The target is a putative monooxygenase.

Target sequence: MTYLLQVDFKMNGPFGDEMAEAFTDLAKSINEEDGFMWKVWTENPETNEAGGIYMFETKETAEKYLNMHSKRLSGFGVTDLNAKIFAINSKLTAINKGPIN

Starting minibinder sequence: SKLGRIVEMLEARLRKAMREGDEAGLKAVYERIKAEYRDWKANSTDPNDADDIEQLKQLTRFSKVQLRRLQRENRRRRQ

The predicted pose of the binder on its target:
Amino acid sequence: MTYLLQVDFKMNGPFGDEMAEAFTDLAKSINEEDGFMWKVWTENPETNEAGGIYMFETKETAEKYLNMHSKRLSGFGVTDLNAKIFAINSKLTAINKGPIN
Amino acid sequence: SKLGRIVEMLEARLRKAMREGDEAGLKAVYERIKAEYRDWKANSTDPNDADDIEQLKQLTRFSKVQLRRLQRENRRRRQ
Repeated sequence: MTYLLQVDFKMNGPFGDEMAEAFTDLAKSINEEDGFMWKVWTENPETNEAGGIYMFETKETAEKYLNMHSKRLSGFGVTDLNAKIFAINSKLTAINKGPIN
Repeated sequence: SKLGRIVEMLEARLRKAMREGDEAGLKAVYERIKAEYRDWKANSTDPNDADDIEQLKQLTRFSKVQLRRLQRENRRRRQ
């Protein structure tokens, strides 16, 4: 059963191309994390929020990553991290062809 | 660890400079983070340093972008 990690936090930039410049190495590094499947990077410059939606193979790998990444984000100045880990309802997600494998 | 304490200090300086809009401070901490990354990447033989070296790498790119953004903001204010 795969697990989704959703993360959001306040961040007063960078966004868009500057976000990509600031975090390209981070994006590459995530590909090497245990159990990592994929990530969608999210941003809302109107509300000064950034975040991500991650898929992991197991709850344990999602939790391991969240613990480490929370510390990294604190180093960048993030103080209000909102993070949740959900199991995927595979039957319903398959109906809508969500990428769960 | 020695590197862990250095990273914590640099993170605190970075956060302070960003919070205060301190361009000179942000430039100074960016240059220091970059120098520490280059030095520890080249010279460390302790596998326990790997996470902190990776953090220095990430902080280098992040602080460079934040410095550029602050410099641009300051030029706009002088117009």

All structures and binding effects are computed rather than measured, and may be mistaken.

## Trial 1: Gly25Ala

The predicted effect of Gly25Ala on binding is neutral. This position in binder helix 2 makes no lasting target contact as either residue. Alanine generally suits helices better than glycine, but no benefit emerges, and the starting design remains the baseline.

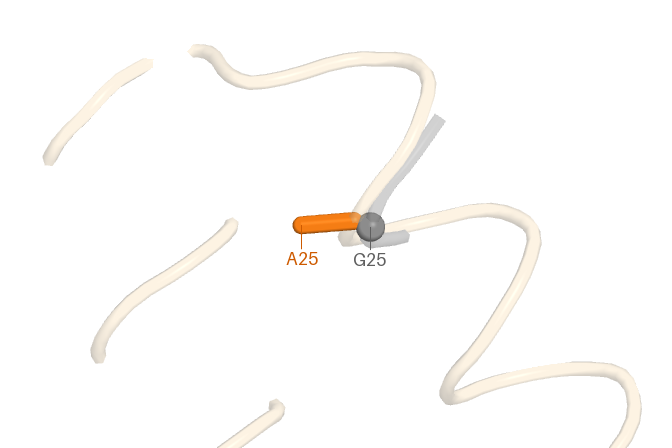
Gly25Ala, with no target residue near enough to draw; close-ups show old side chains in gray, new ones in orange and target residues in blue. The close-ups each come from a single predicted structure, whose polar contacts are dashed; the text follows the consensus of the predictions, so the two can differ.

## Trial 2: Met18Val

The Met18Val variant is assessed here, and its predicted binding is far weaker than the baseline's. Methionine in helix 1 grazes target Phe76, whereas valine makes no persistent contact. So small a loss hardly explains the result; the β-branched valine may also disturb the binder's fold.

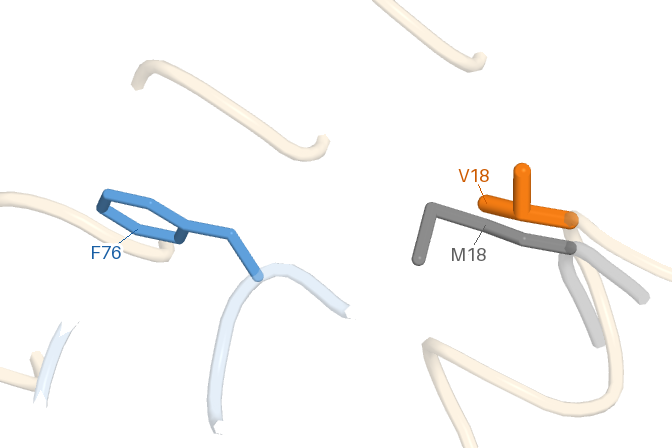
Met18Val beside target Phe76.

## Trial 3: Arg15Thr and Arg72Tyr

The binder bearing Arg15Thr and Arg72Tyr is predicted to engage the target far less tightly than the baseline does. Binder Arg15, in helix 1, hydrogen-bonds to the backbone of target Ser74 and rests against Gly77. Binder Arg72, in helix 3, forms a salt bridge with target Glu18. The variant cannot be placed reliably, and either substitution could be responsible.

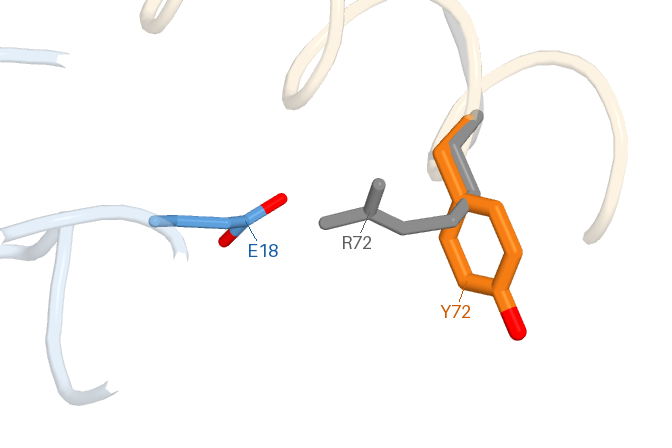
Arg72Tyr near target Glu18, with the variant overlaid on the baseline pose.

## Trial 4: Gln55Asp

On this prediction, Gln55Asp would make binding much weaker. The glutamine, in helix 3, lies against target Arg72. Aspartate might seem a natural partner for that arginine, but the variant has no dependable binding geometry, leaving the cause unresolved.

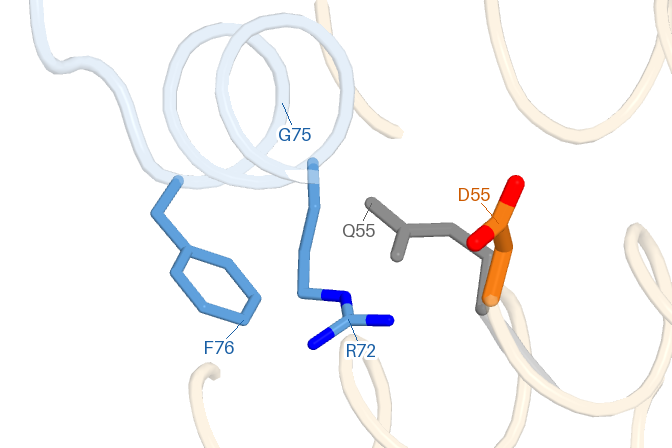
Gln55Asp overlaid on the baseline pose, with target Arg72, Gly75 and Phe76.

## Trial 5: Glu11Pro

Under Glu11Pro, the interface is expected to become stronger. Both residues touch target Gly75 from helix 1, and the contact changes lie in helix 3. Binder Gln58 gains hydrogen bonds to target Ser29 and Arg72, giving up one to the Leu26 backbone and its contact with Phe76. Binder Arg61 gains packing against target Glu21, while binder Gln55 leaves target Arg72.

Proline often bends helices, so it may act by adjusting how the binder sits. Glu11Pro enters the baseline.

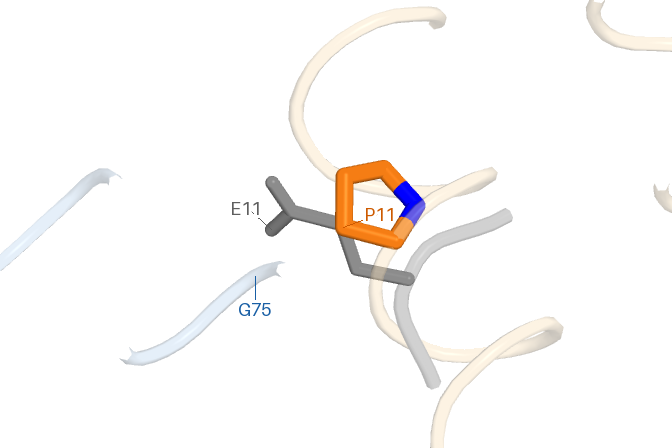
Glu11Pro beside target Gly75.

## Trial 6: Glu54Ile

The computed consequence of Glu54Ile is weakened binding. Glutamate in helix 3 brushes target Asp25 and Ser29, and isoleucine keeps only the light touch on Ser29. A hydrophobic side chain may be poorly suited to this polar edge.

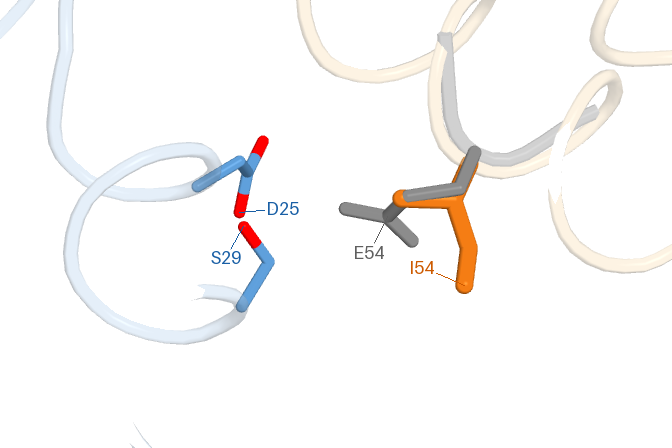
Glu54Ile with target Asp25 and Ser29.

## Trial 7: Gln66Gly and Arg72Lys

The predicted effect of Gln66Gly with Arg72Lys, both in helix 3, is highly unfavorable for binding. Lysine preserves the salt bridge to target Glu18, while glycine loses glutamine's faint contacts with target Gly13 and Pro14. Glycine may loosen the helix, although the two substitutions' contributions cannot be separated.

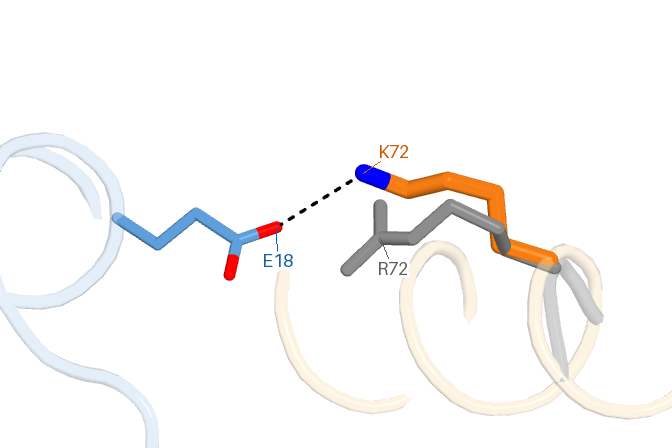
Arg72Lys with target Glu18.

## Trial 8: Gln58Phe

For the Gln58Phe variant, modelled binding is on par with the baseline's. Glutamine in helix 3 sits against target Asp25 and Leu26 and hydrogen-bonds to target Ser29 and Arg72. Phenylalanine packs against all four and Phe76 but forms neither bond, and binder Arg61 loses packing with target Glu21 and Thr24. Broader contact plausibly offsets these losses. The baseline keeps glutamine.

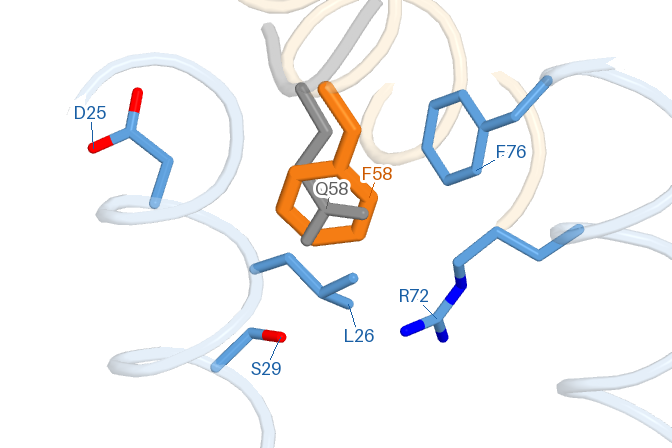
Gln58Phe among target Asp25, Leu26, Ser29, Arg72 and Phe76.

## Trial 9: Gln58Lys

The binder bearing Gln58Lys is expected to hold the target much less tightly than the baseline does. Lysine retains the packing with target Asp25 and Leu26 and the hydrogen bond to Ser29. However, it puts a positive charge beside target Arg72, where glutamine offers a hydrogen bond, making repulsion a likely explanation.

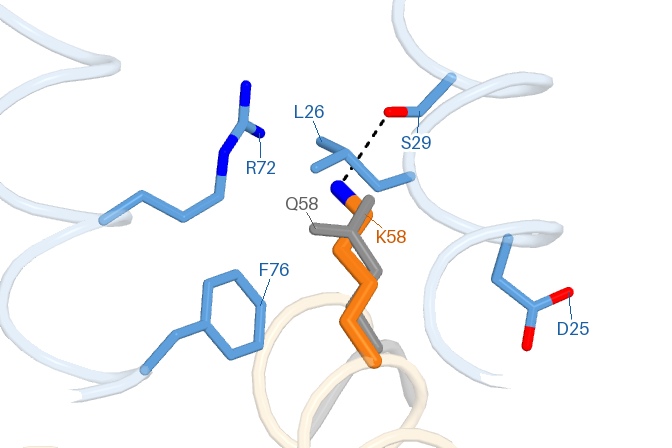
Gln58Lys among target Asp25, Leu26, Ser29, Arg72 and Phe76.

## Trial 10: Lys57Leu and Phe62Trp

On this prediction, Lys57Leu with Phe62Trp would make binding far weaker. In the baseline's helix 3, Lys57 lies against target Asp25, and Phe62 meets the rings of target Phe23 and Phe76. The variant's placement is uncertain. Tryptophan may be too bulky, and leucine removes a positive charge beside an acid, but neither is tested alone.

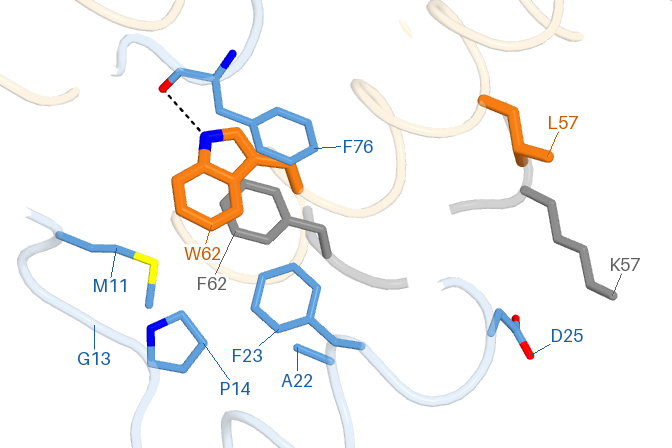
Phe62Trp and Lys57Leu with nearby target residues, including Phe23, Asp25 and Phe76.

## Trial 11: Gln58Met

Under Gln58Met, the modelled interface becomes weaker. Methionine contacts target Asp25, Leu26 and Arg72 but lacks glutamine's hydrogen bonds, and binder Arg61 loses packing with target Glu21, Ala22 and Thr24. Unlike phenylalanine, methionine apparently adds too little contact to compensate.

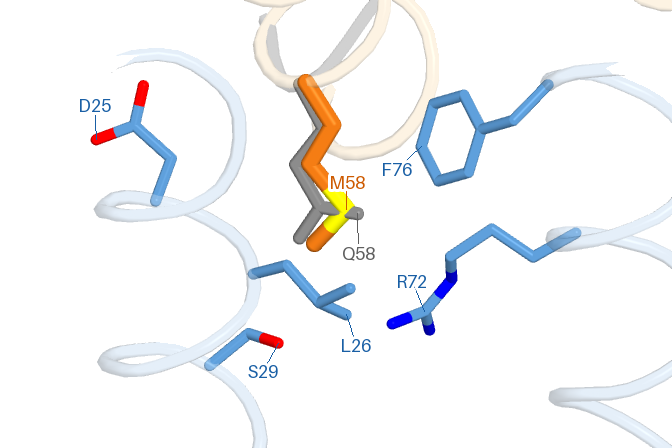
Gln58Met among target Asp25, Leu26, Ser29, Arg72 and Phe76.

## Trial 12: Leu59Glu

The predicted consequence of Leu59Glu is greatly weakened binding. Leucine in helix 3 makes a nonpolar contact with target Phe76. No reliable arrangement emerges for the variant, but burying a carboxylate against that ring would probably be costly.

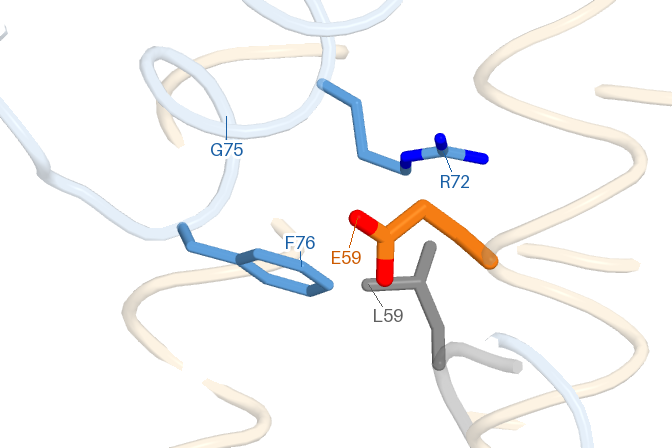
Leu59Glu with target Arg72, Gly75 and Phe76.

## Trial 13: Ala35Ser and Gln66Met

The computed effect of Ala35Ser with Gln66Met is favorable for binding. Position 35, in helix 2, has no consistent target contact before or after. At position 66, glutamine only skims target Gly13 and Pro14, whereas methionine settles against the nonpolar Pro14 ring. That contact is a plausible source of the gain, though a contribution from serine cannot be excluded. Both substitutions join the baseline.

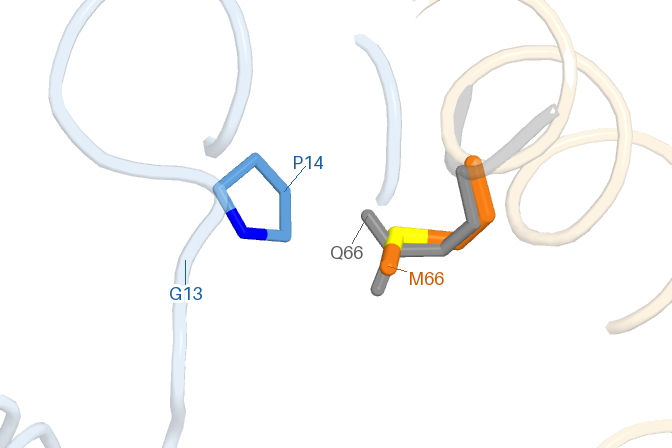
Gln66Met with target Gly13 and Pro14.

## Trial 14: Gln55Tyr

The variant assessed here is Gln55Tyr, and its predicted binding is stronger than the baseline's. Binder Gln55 by now has no stable target contact. Tyrosine reaches target Arg72 and Phe76, packing against both and hydrogen-bonding to the arginine's backbone. A ring with a polar tip appears well matched to this mixed surface.

The backbone of binder Asp51 also gains a hydrogen bond to target Arg72. Binder Arg15 shifts from target Gly77 onto Ser74, bonding to its side chain instead of its backbone. Gln55Tyr is carried forward.

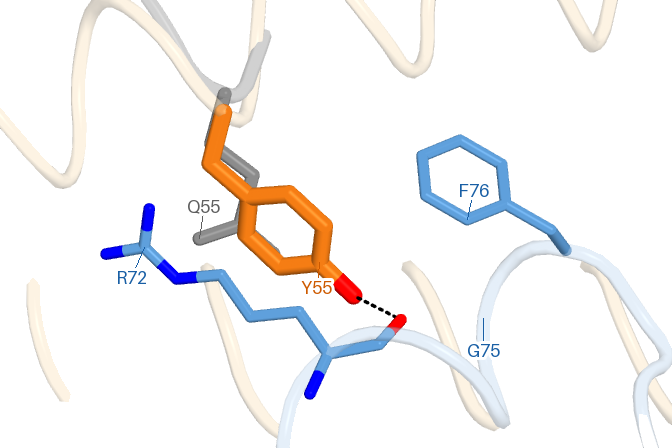
Gln55Tyr with target Arg72, Gly75 and Phe76.

## Trial 15: Gln58Trp

The binder bearing Gln58Trp is predicted to engage the target far less tightly than the baseline does. Tryptophan keeps contact with target Asp25 and Leu26 and adds Phe23, but forfeits the Ser29 hydrogen bond. Binder Arg15 moves from target Ser74 to Phe76 and Gly77. Binder Asp51 loses its bond to target Arg72 and approaches the like-charged target Glu33. The large indole may displace the binder enough to disrupt these neighboring interactions.

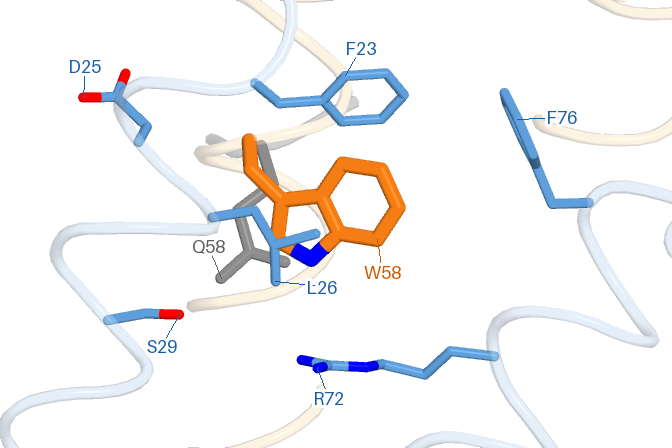
Gln58Trp among target Phe23, Asp25, Leu26, Ser29, Arg72 and Phe76.

## Trial 16: Arg61Val

On this prediction, Arg61Val would weaken binding sharply. From helix 3, arginine spans target Glu21, Ala22, Thr24 and Asp25, hydrogen-bonding to the Glu21 backbone and forming a salt bridge with Asp25. Valine reaches only Ala22, so the loss of length and charge probably explains the result. The baseline keeps arginine.

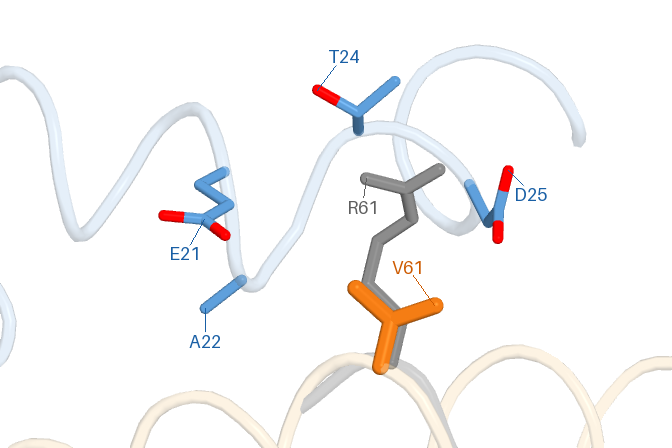
Arg61Val with target Glu21, Ala22, Thr24 and Asp25.

## Final design

The best design carries Glu11Pro, Ala35Ser, Gln55Tyr and Gln66Met. Its predicted binding is far stronger than the starting design's, and its interface is modelled with confidence.

Final sequence: SKLGRIVEMLPARLRKAMREGDEAGLKAVYERIKSEYRDWKANSTDPNDADDIEYLKQLTRFSKVMLRRLQRENRRRRQ

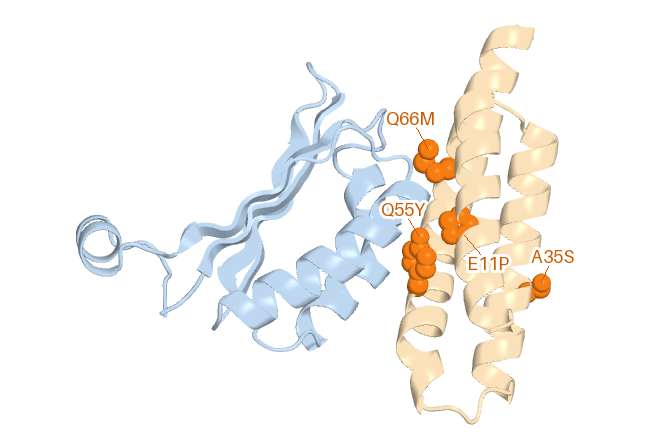
The final complex, with the target in pale blue, the binder in pale orange and side chains that differ from the start as orange spheres.

## What the target favors

The predictions favor an interface carried by binder helix 3, with a largely nonpolar center. Binder Tyr55, Leu59 and Phe62 gather around target Phe76, binder Val65 covers target Glu21 and Ala22, and binder Met66 meets target Pro14.

Complementary charges flank this center. Binder Arg61 pairs with target Asp25, binder Arg68 with target Glu21, and binder Arg69 and Arg72 with target Glu18, while binder Asp52 pairs with target Arg72. Of these binder residues, only Arg61 is tested individually. Position 58 favors a hydrogen-bonding glutamine, with phenylalanine comparable in the background tested. In helix 1, Arg15 bonds to target Ser74, and Pro11 seems to help indirectly.

The predictions disfavor acids at binder positions 55 and 59, lysine, methionine or tryptophan at 58, isoleucine at 54, and valine at 18 or 61. They also argue against Arg15Thr with Arg72Tyr, Gln66Gly with Arg72Lys, and Lys57Leu with Phe62Trp, although only as pairs.